Substitutions in a nanobody against a DUF551 domain-containing protein

The target is a DUF551 domain-containing protein, with this sequence: MTEQTFKIKPIDVPGDLDSYWFHPDIAKHDTITDGAEHYTNEQWLQLKKNLGIEIIYDHWDYQDIPEIPSDDSADWSNWKPVPPEEGLFLIAAYDTEDGPVLWWAKEKEEG

The starting nanobody, numbered sequentially rather than by an antibody scheme: DVQLQASGGGSVQAGGSLRLSCVASQNLLNFFSLGWYRQVPGSQRERVALISDDTKVYAGSVEGRFTISRDNAKNSIYLQMNNLKPEDSAVYYCRASSPRSYWGQGTQVTVSS

Predicted complex (target, then binder):
């Protein structure tokens, strides 16, 4: 018997991430607070367990994203992030003190 | 504060191999992701490989040739680079994130034809 019956699925990502976007199914698992910039290690581990997926924590620096204006760092409308490996899908994008963070999920094989 | 010390760069002929190392001043289990990046002067910095938990992902240009790994007992992150090509020439940087982000100083890799 598994403790998790939920499996997060890819969805259409907004064209403009607006420096804050979370997959709607993440909120259902209550390990994330609105506007949170930081997770403790315990919160991070619990989130992955609740979602039943592998998550790639992809941290950026603004200086490496020319599509985001230096004089308006909240304007992500031209930034279309590409997964670090084929087959990953985006489940979160948000700003932090040390730059944007993206969460990439890998859909697990049945079995 | 977290310090990362990268090493292992150098000059090699095309088809050769190099192994990069990065030593952290903290337990690697404190980080959500560990990675290697590279930059050619005048270009954007490129993600090369990431570890997040036990999952490893690679840029398409290096998949099958490069392997990221870690040794938690030595607080070390590695990049094994095989079948090197001239286009792999760059400064390579290690990075650790949790959720603060830390970079190593970089190590130069030069691949000659």
């Amino acid at each position: 018997m598994t403790e998790q019956t939920f499996k997060i699925k890819p969805i259409d990502v907004p064209g403009d991430l607006d420096s804050y976007w979370f997959h709607p199914d993440i909120a259902k698992h209550d390990t994330i607070t609105d506007g949170a910039e930081h997770y403790t290690n315990e919160q991070w581990l619990q989130l992955k367990k609740n979602l039943g997926i592998e998550i790639i924590y992809d941290h950026w620096d603004y200086q490496d994203i020319p599509e985001i204006p230096s004089d308006d760092s909240a304007d992500w409308s031209n930034w279309k992030p590409v997964p670090p490996e084929e087959g990953l899908f985006l489940i979160a994008a948000y700003d932090t003190e040390d730059g944007p963070v993206l969460w990439w999920a890998k859909e697990k094989e049945e079995g | 504060d977290v310090q990362l010390q990268a090493s292992g760069g150098g000059s090699v002929q095309a088809g050769g191999s190099l192994r990069l190392s990065c030593v952290a001043s903290q337990n690697l289990l404190n980080f959500f992701s560990l990675g290697w990046y590279r930059q050619v002067p005048g270009s954007q910095r490129e993600r090369v490989a990431l570890i997040s938990d036990d999952t490893k992902v690679y840029a398409g240009s290096v998949e099958g040739r490069f392997t990221i790994s870690r040794d938690n007992a030595k607080n070390s992150i590695y990049l094994q680079m095989n079948n090197l090509k001239p286009e792999d020439s760059a400064v390579y940087y290690c990075r650790a994130s949790s959720p603060r982000s830390y970079w190593g100083q970089g190590t130069q890799v030069t691949v000659s034809s």

Every structure and binding outcome described here is a computational prediction, not a measurement.

The first trial combines S33Y in CDR1 with S52F in CDR2, and is predicted to be strongly deleterious. In the parent sequence, both serines hydrogen-bond to the backbone of target Y57, and S52 also rests against target I56. The variant has no reliable bound structure. Aromatic rings probably cannot fit so near the target's main chain, though either substitution could be responsible.

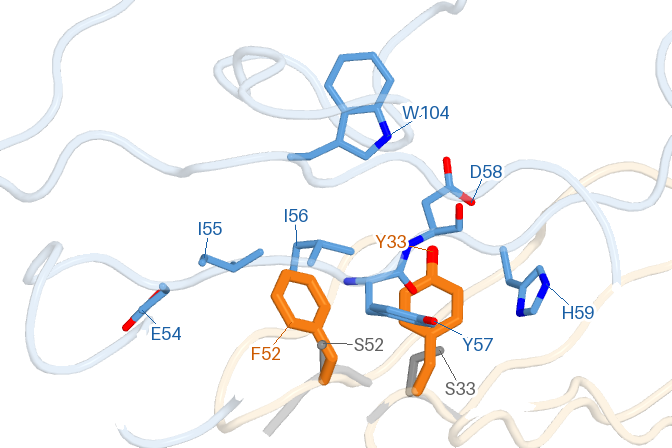
S33Y and S52F overlaid on the parent's pose near target I56 and Y57, with old side chains gray, new ones orange and target residues blue. These views use one predicted model apiece and draw its polar contacts as dashes; the description keeps to bonds found in a majority of the models.

N30Q, in CDR1, is predicted to be highly deleterious. Binder N30 only grazes target N41, yet lengthening it by a methylene group leaves no credible complex. The contacts do not explain this sensitivity.

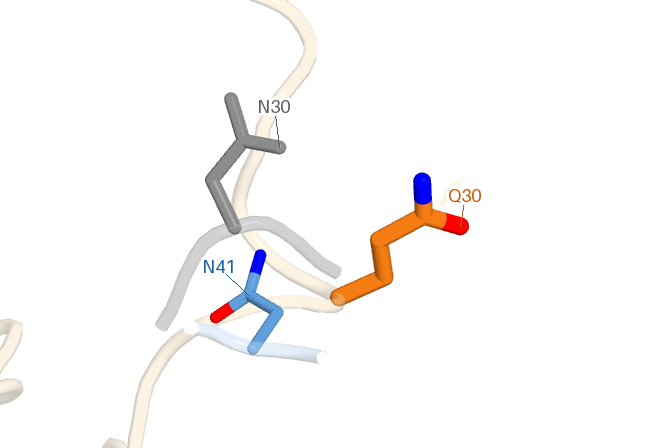
N30Q overlaid on the parent's pose beside target N41.

In CDR3, P99H is predicted to be beneficial. Histidine lies against target H38, as proline did. Its flat ring may pair better with the target's imidazole, or removing proline may relax the loop. P99H joins the parent sequence.

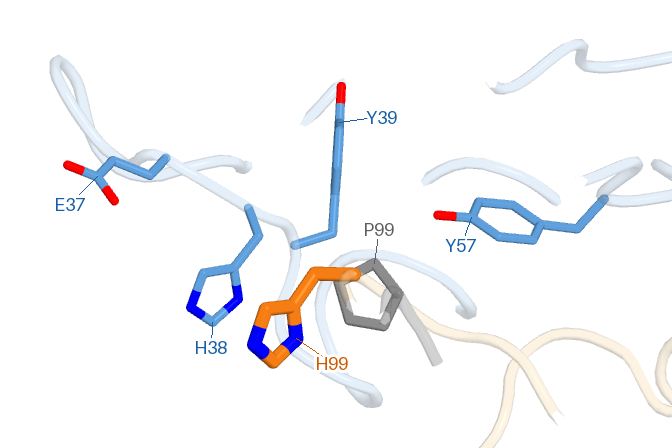
P99H with target E37, H38, Y39 and Y57.

The prediction for L29D in CDR1 is neutral. This position hydrogen-bonds to target N41 through its backbone, which aspartate does as readily as leucine. The parent sequence keeps L29.

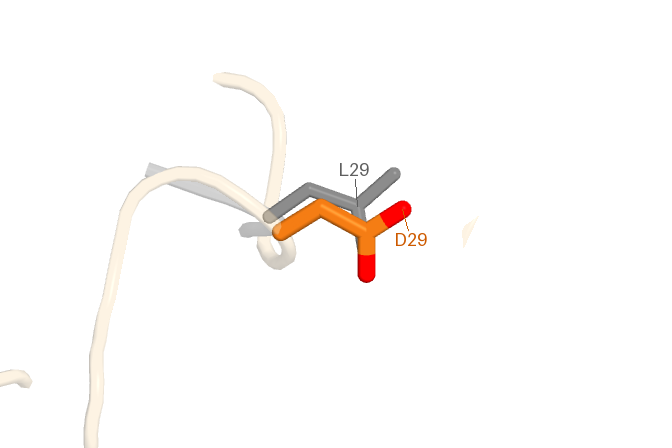
L29D, with no target residue near enough to be drawn.

Together, N30R and the CDR3 substitution S97T are predicted to be severely deleterious. Arginine still just brushes target N41, and threonine sits against target Y57 and H59 as serine did, so the contacts offer no explanation. The earlier N30Q result casts suspicion on position 30, but this trial cannot separate the two.

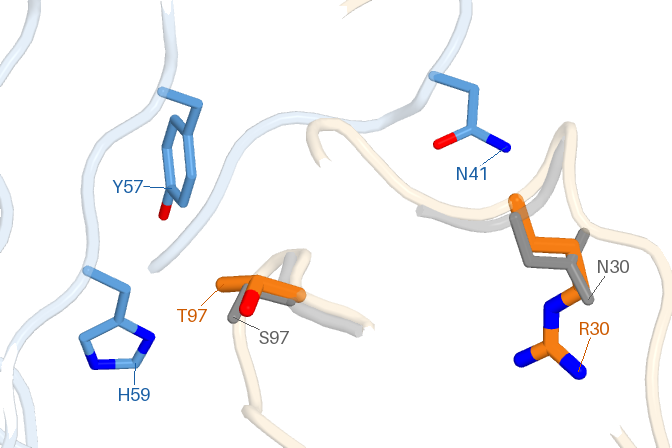
N30R and S97T with target N41, Y57 and H59.

L50V, in CDR2, is predicted to be neutral and is not retained. Leucine lies against target I56 and D58, whereas the shorter valine only skims target I56 and Y57. Close packing here seems to be dispensable.

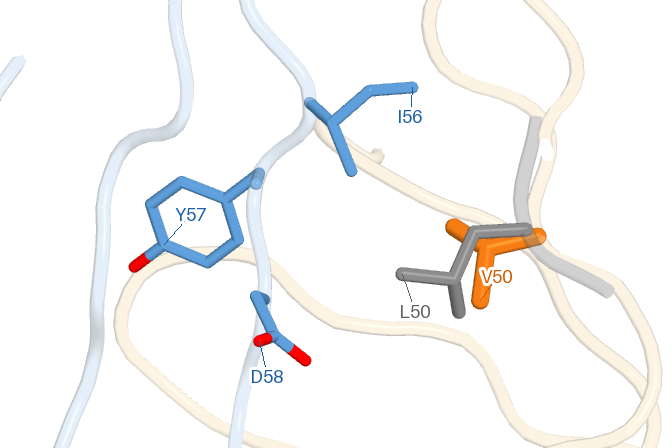
L50V with target I56, Y57 and D58.

Pairing F32S in CDR1 with S97Y is predicted to be deleterious. Binder F32 nestles among target Y39, N41, W44 and Y57, and serine reaches only Y57. Tyrosine at 97 keeps that position's contacts with target Y57 and H59. Elsewhere the interface shifts: binder D53 gains a hydrogen bond to target W44, for example, while binder H99 leaves target H38. Removing a ring from an aromatic cluster is a plausible cause, although S97Y may contribute.

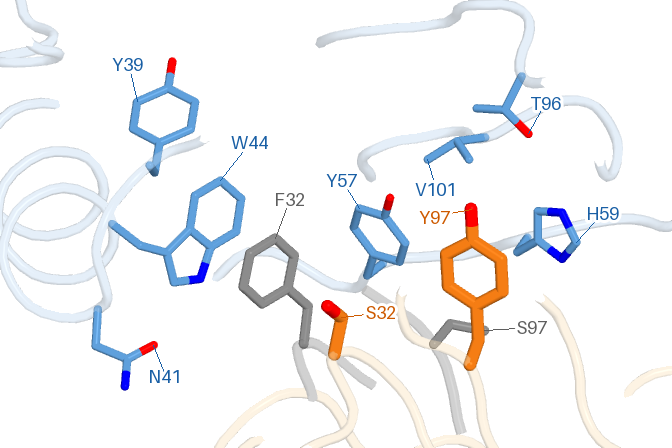
F32S and S97Y with target Y39, N41, W44, Y57 and H59.

S52M is predicted to be strongly deleterious. Methionine lacks the hydroxyl that bonds to the backbone of target Y57, needs more room than serine, and yields no dependable pose. Made alone, this substitution suggests that position 52 needs a small, polar side chain.

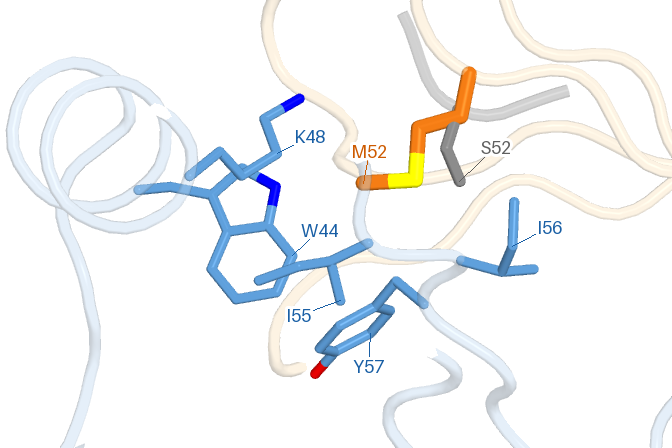
S52M with target W44, K48, I55, I56 and Y57.

For K56P in CDR2, the predicted effect is beneficial. The binder's lysine makes only glancing contact with target E85 and K106. With proline, the backbone at this position hydrogen-bonds to K106. In addition, binder T55 meets target K106, binder L50 meets target P84, and binder R47 bonds to the backbone of target P83. Proline may hold the loop in a favorable shape while removing a positive charge near the target's lysine. K56P is carried forward.

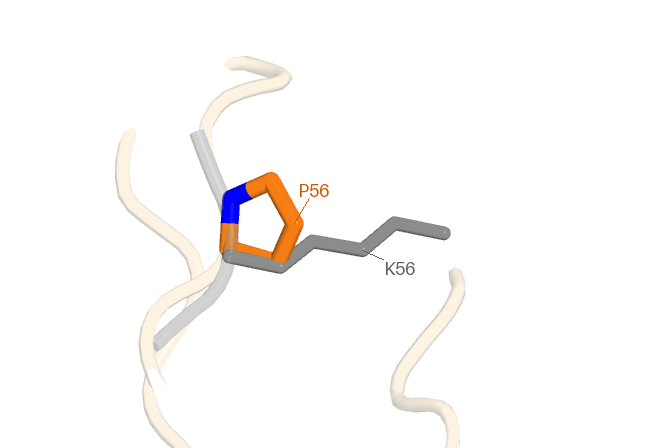
K56P, with no target residue near enough to be drawn.

Y58K, also in CDR2, is predicted to be deleterious. The backbone of binder Y58 hydrogen-bonds to target E85, but lysine sits only loosely by target P84 and E85, despite the glutamate's opposite charge. Binder R47 loses its contact with target W60 and its bond to target P83, and binder L50 parts from target P84. The tyrosine may help seat its neighbors.

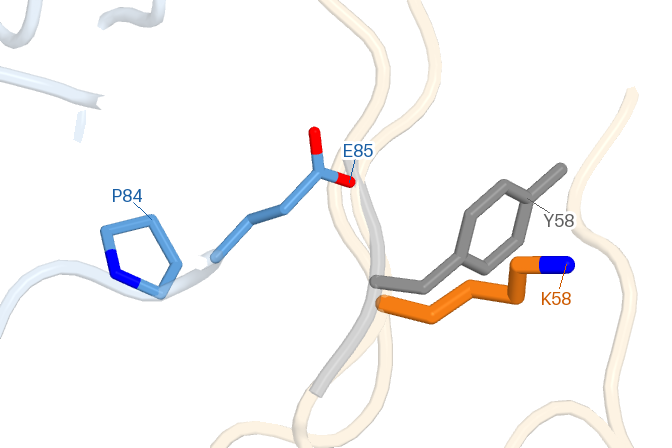
Y58K with target P84 and E85.

At the same position, Y58V is predicted to be neutral, and the parent sequence stands. Valine also gives up the bond to target E85 and the contact between binder R47 and target W60, so those losses alone are unlikely to explain the lysine result. Here R47 keeps its bond to target P83, and binder E63 no longer crowds the like charge of target E85, which may compensate.

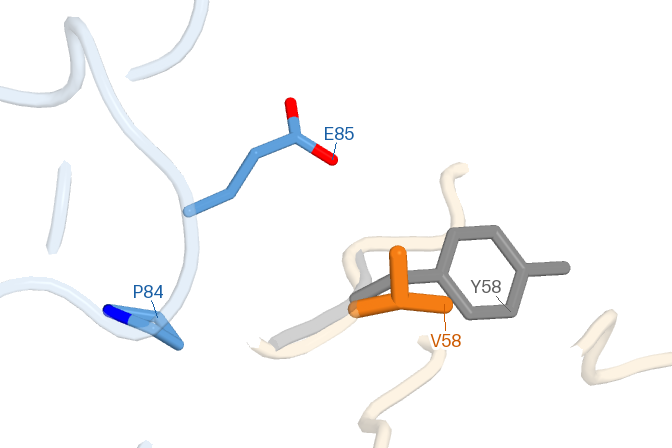
Y58V with target P84 and E85.

A trial of S52Y with R95N in CDR3 is predicted to be highly deleterious. In the parent sequence, binder R95 forms a salt bridge with target D61, bonds to the backbone of target H59, and lies along target H59 and W60. Asparagine is shorter and uncharged, while tyrosine adds bulk where serine approaches target Y57. No reliable complex emerges. Given S52M, the change at 52 could be enough, leaving the cost of R95N unknown.

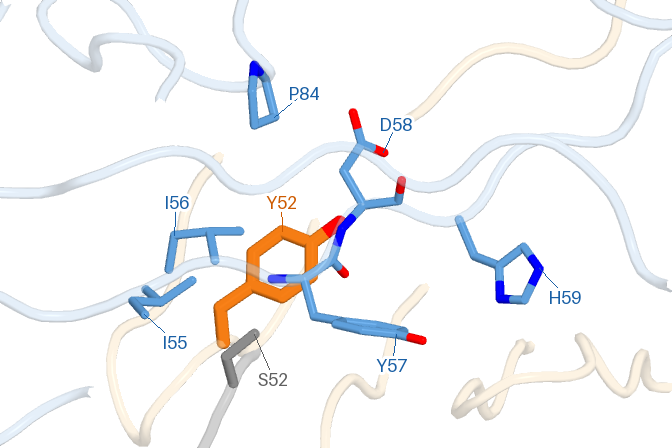
S52Y overlaid on the parent's pose near target I56, Y57, D58 and H59.

The predicted effect of L50K is severely deleterious. Leucine now sits among target I56, D58 and P84, and lysine produces no trustworthy pose. Since valine is tolerated, the likely problem is placing a long, charged side chain in a partly nonpolar spot, even with an aspartate nearby.

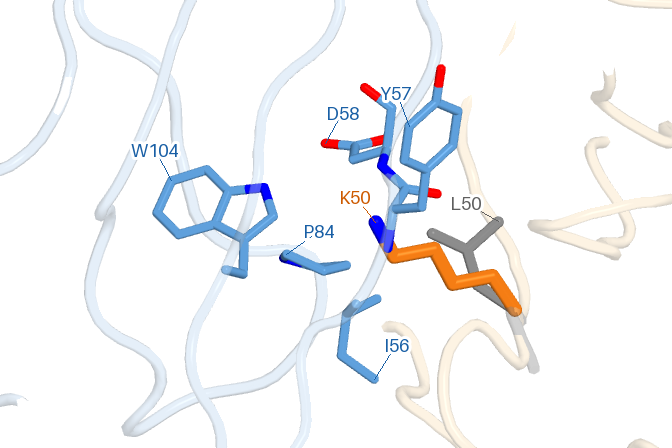
L50K overlaid on the parent's pose near target I56, D58 and P84.

Y58D is predicted to be deleterious. It trades the backbone bond to target E85 for a negative charge beside that glutamate. Binder R47 again loses target W60 and P83, and binder Q44 loses a bond to the backbone of target D64. Repulsion may contribute, but as lysine also does poorly and valine is tolerated, the position seems to prefer an uncharged, hydrophobic residue.

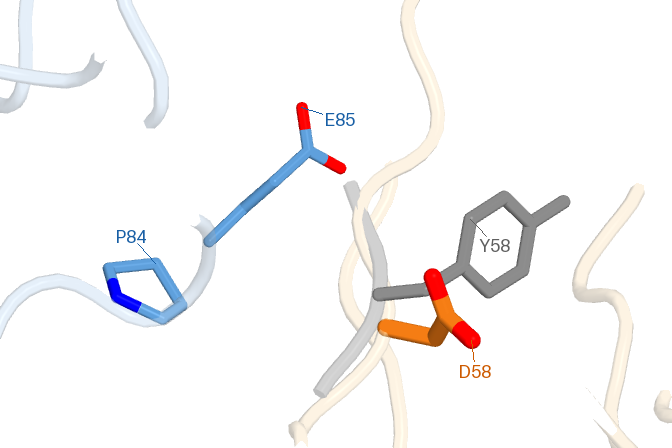
Y58D with target P84 and E85.

L29F combined with S97Q is predicted to be beneficial. Phenylalanine preserves the backbone bond to target N41. Glutamine gives up serine's packing with target Y57, but stays against target H59 and hydrogen-bonds to its backbone. Binder S52 moves from target I56 to bond with target K48 and E54, while the contacts of binder Q44 with the target D64 backbone and binder L50 with target D58 lapse. The new hydrogen bonds may account for the gain, but neither substitution can be credited alone. Both enter the parent sequence.

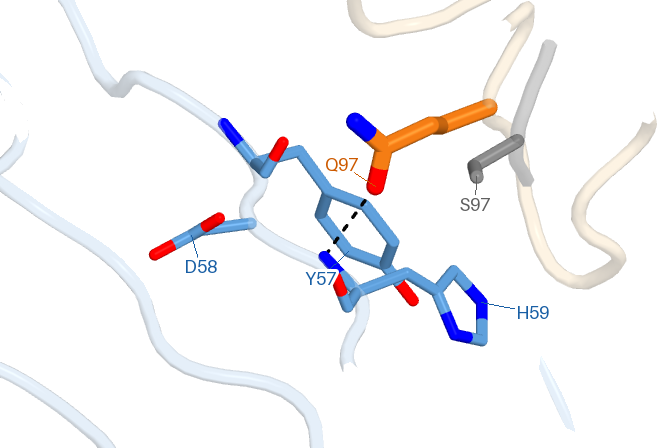
S97Q with target Y57, D58 and H59.

In CDR3, S98I is predicted to be strongly deleterious. Serine has only light contact with target Y57 and H59. The variant gains a backbone bond to target Y57, but binder R100 no longer packs against target D98, and binder W103 loses its bond to target D61. The bulky, branched isoleucine may distort the loop at the expense of these more distant contacts.

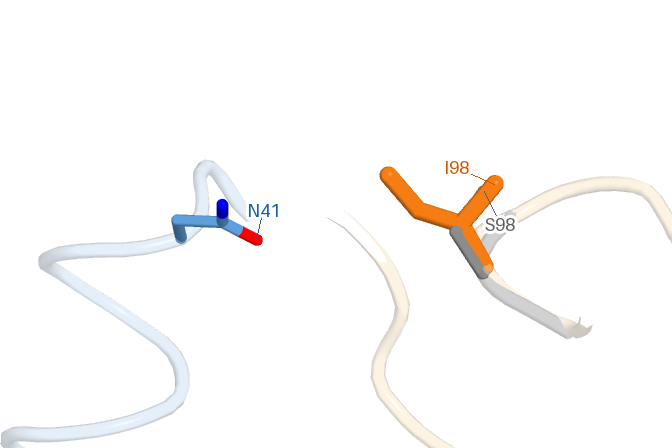
S98I with target N41.

V57K in CDR2, made with R95M, is predicted to be highly deleterious. Binder V57 is surrounded by target I56, P84, E85, L88 and K106, so lysine would bring charge into a largely nonpolar patch beside another lysine. Methionine at 95 cannot form the salt bridge to target D61. The variant has no credible pose, and either change might be the cause.

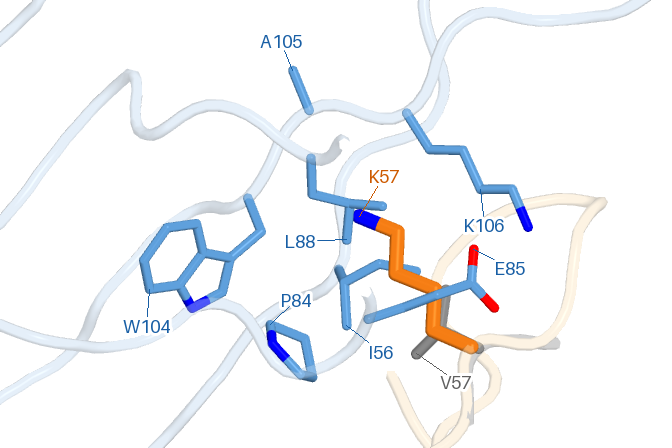
V57K overlaid on the parent's pose near target I56, P84, E85, L88 and K106.

The best design carries L29F, K56P, S97Q and P99H. It is predicted to be a large improvement on the starting nanobody, and its interface is modelled with confidence.

Its sequence is: DVQLQASGGGSVQAGGSLRLSCVASQNLFNFFSLGWYRQVPGSQRERVALISDDTPVYAGSVEGRFTISRDNAKNSIYLQMNNLKPEDSAVYYCRAQSHRSYWGQGTQVTVSS

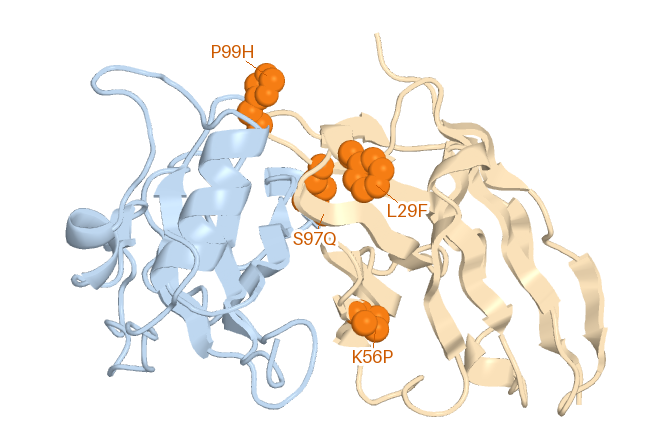
The whole final complex, with the target pale blue, the binder pale orange and side chains that differ from the start as orange spheres.

Against this target, the predictions favor a binder that fits closely along the strand from target E54 to H59. Small hydroxyl side chains at binder 33 and 52 bond to that strand's backbone, as do arginine at 95 and glutamine at 97. Binder F32 fills the aromatic cluster of target Y39, W44 and Y57, and histidine at 99 suits target H38. The patch around target I56, P84 and L88 takes aliphatic residues at binder 50 and 57, with proline at 56 and an uncharged residue at 58. Binder R45, R47, R95 and R100 pair with the acidic target residues D58, D61, D64 and D98, and binder D53 pairs with target K48. Several of these roles rest on modelled contacts or paired substitutions alone.

The predictions weigh against bulk at binder 52 and 98, lysine at 50, either charge at 58, and lengthening N30. They also suggest caution in replacing F32, V57 or R95. A nearby opposite charge on the target is not enough to make a charged substitution favorable.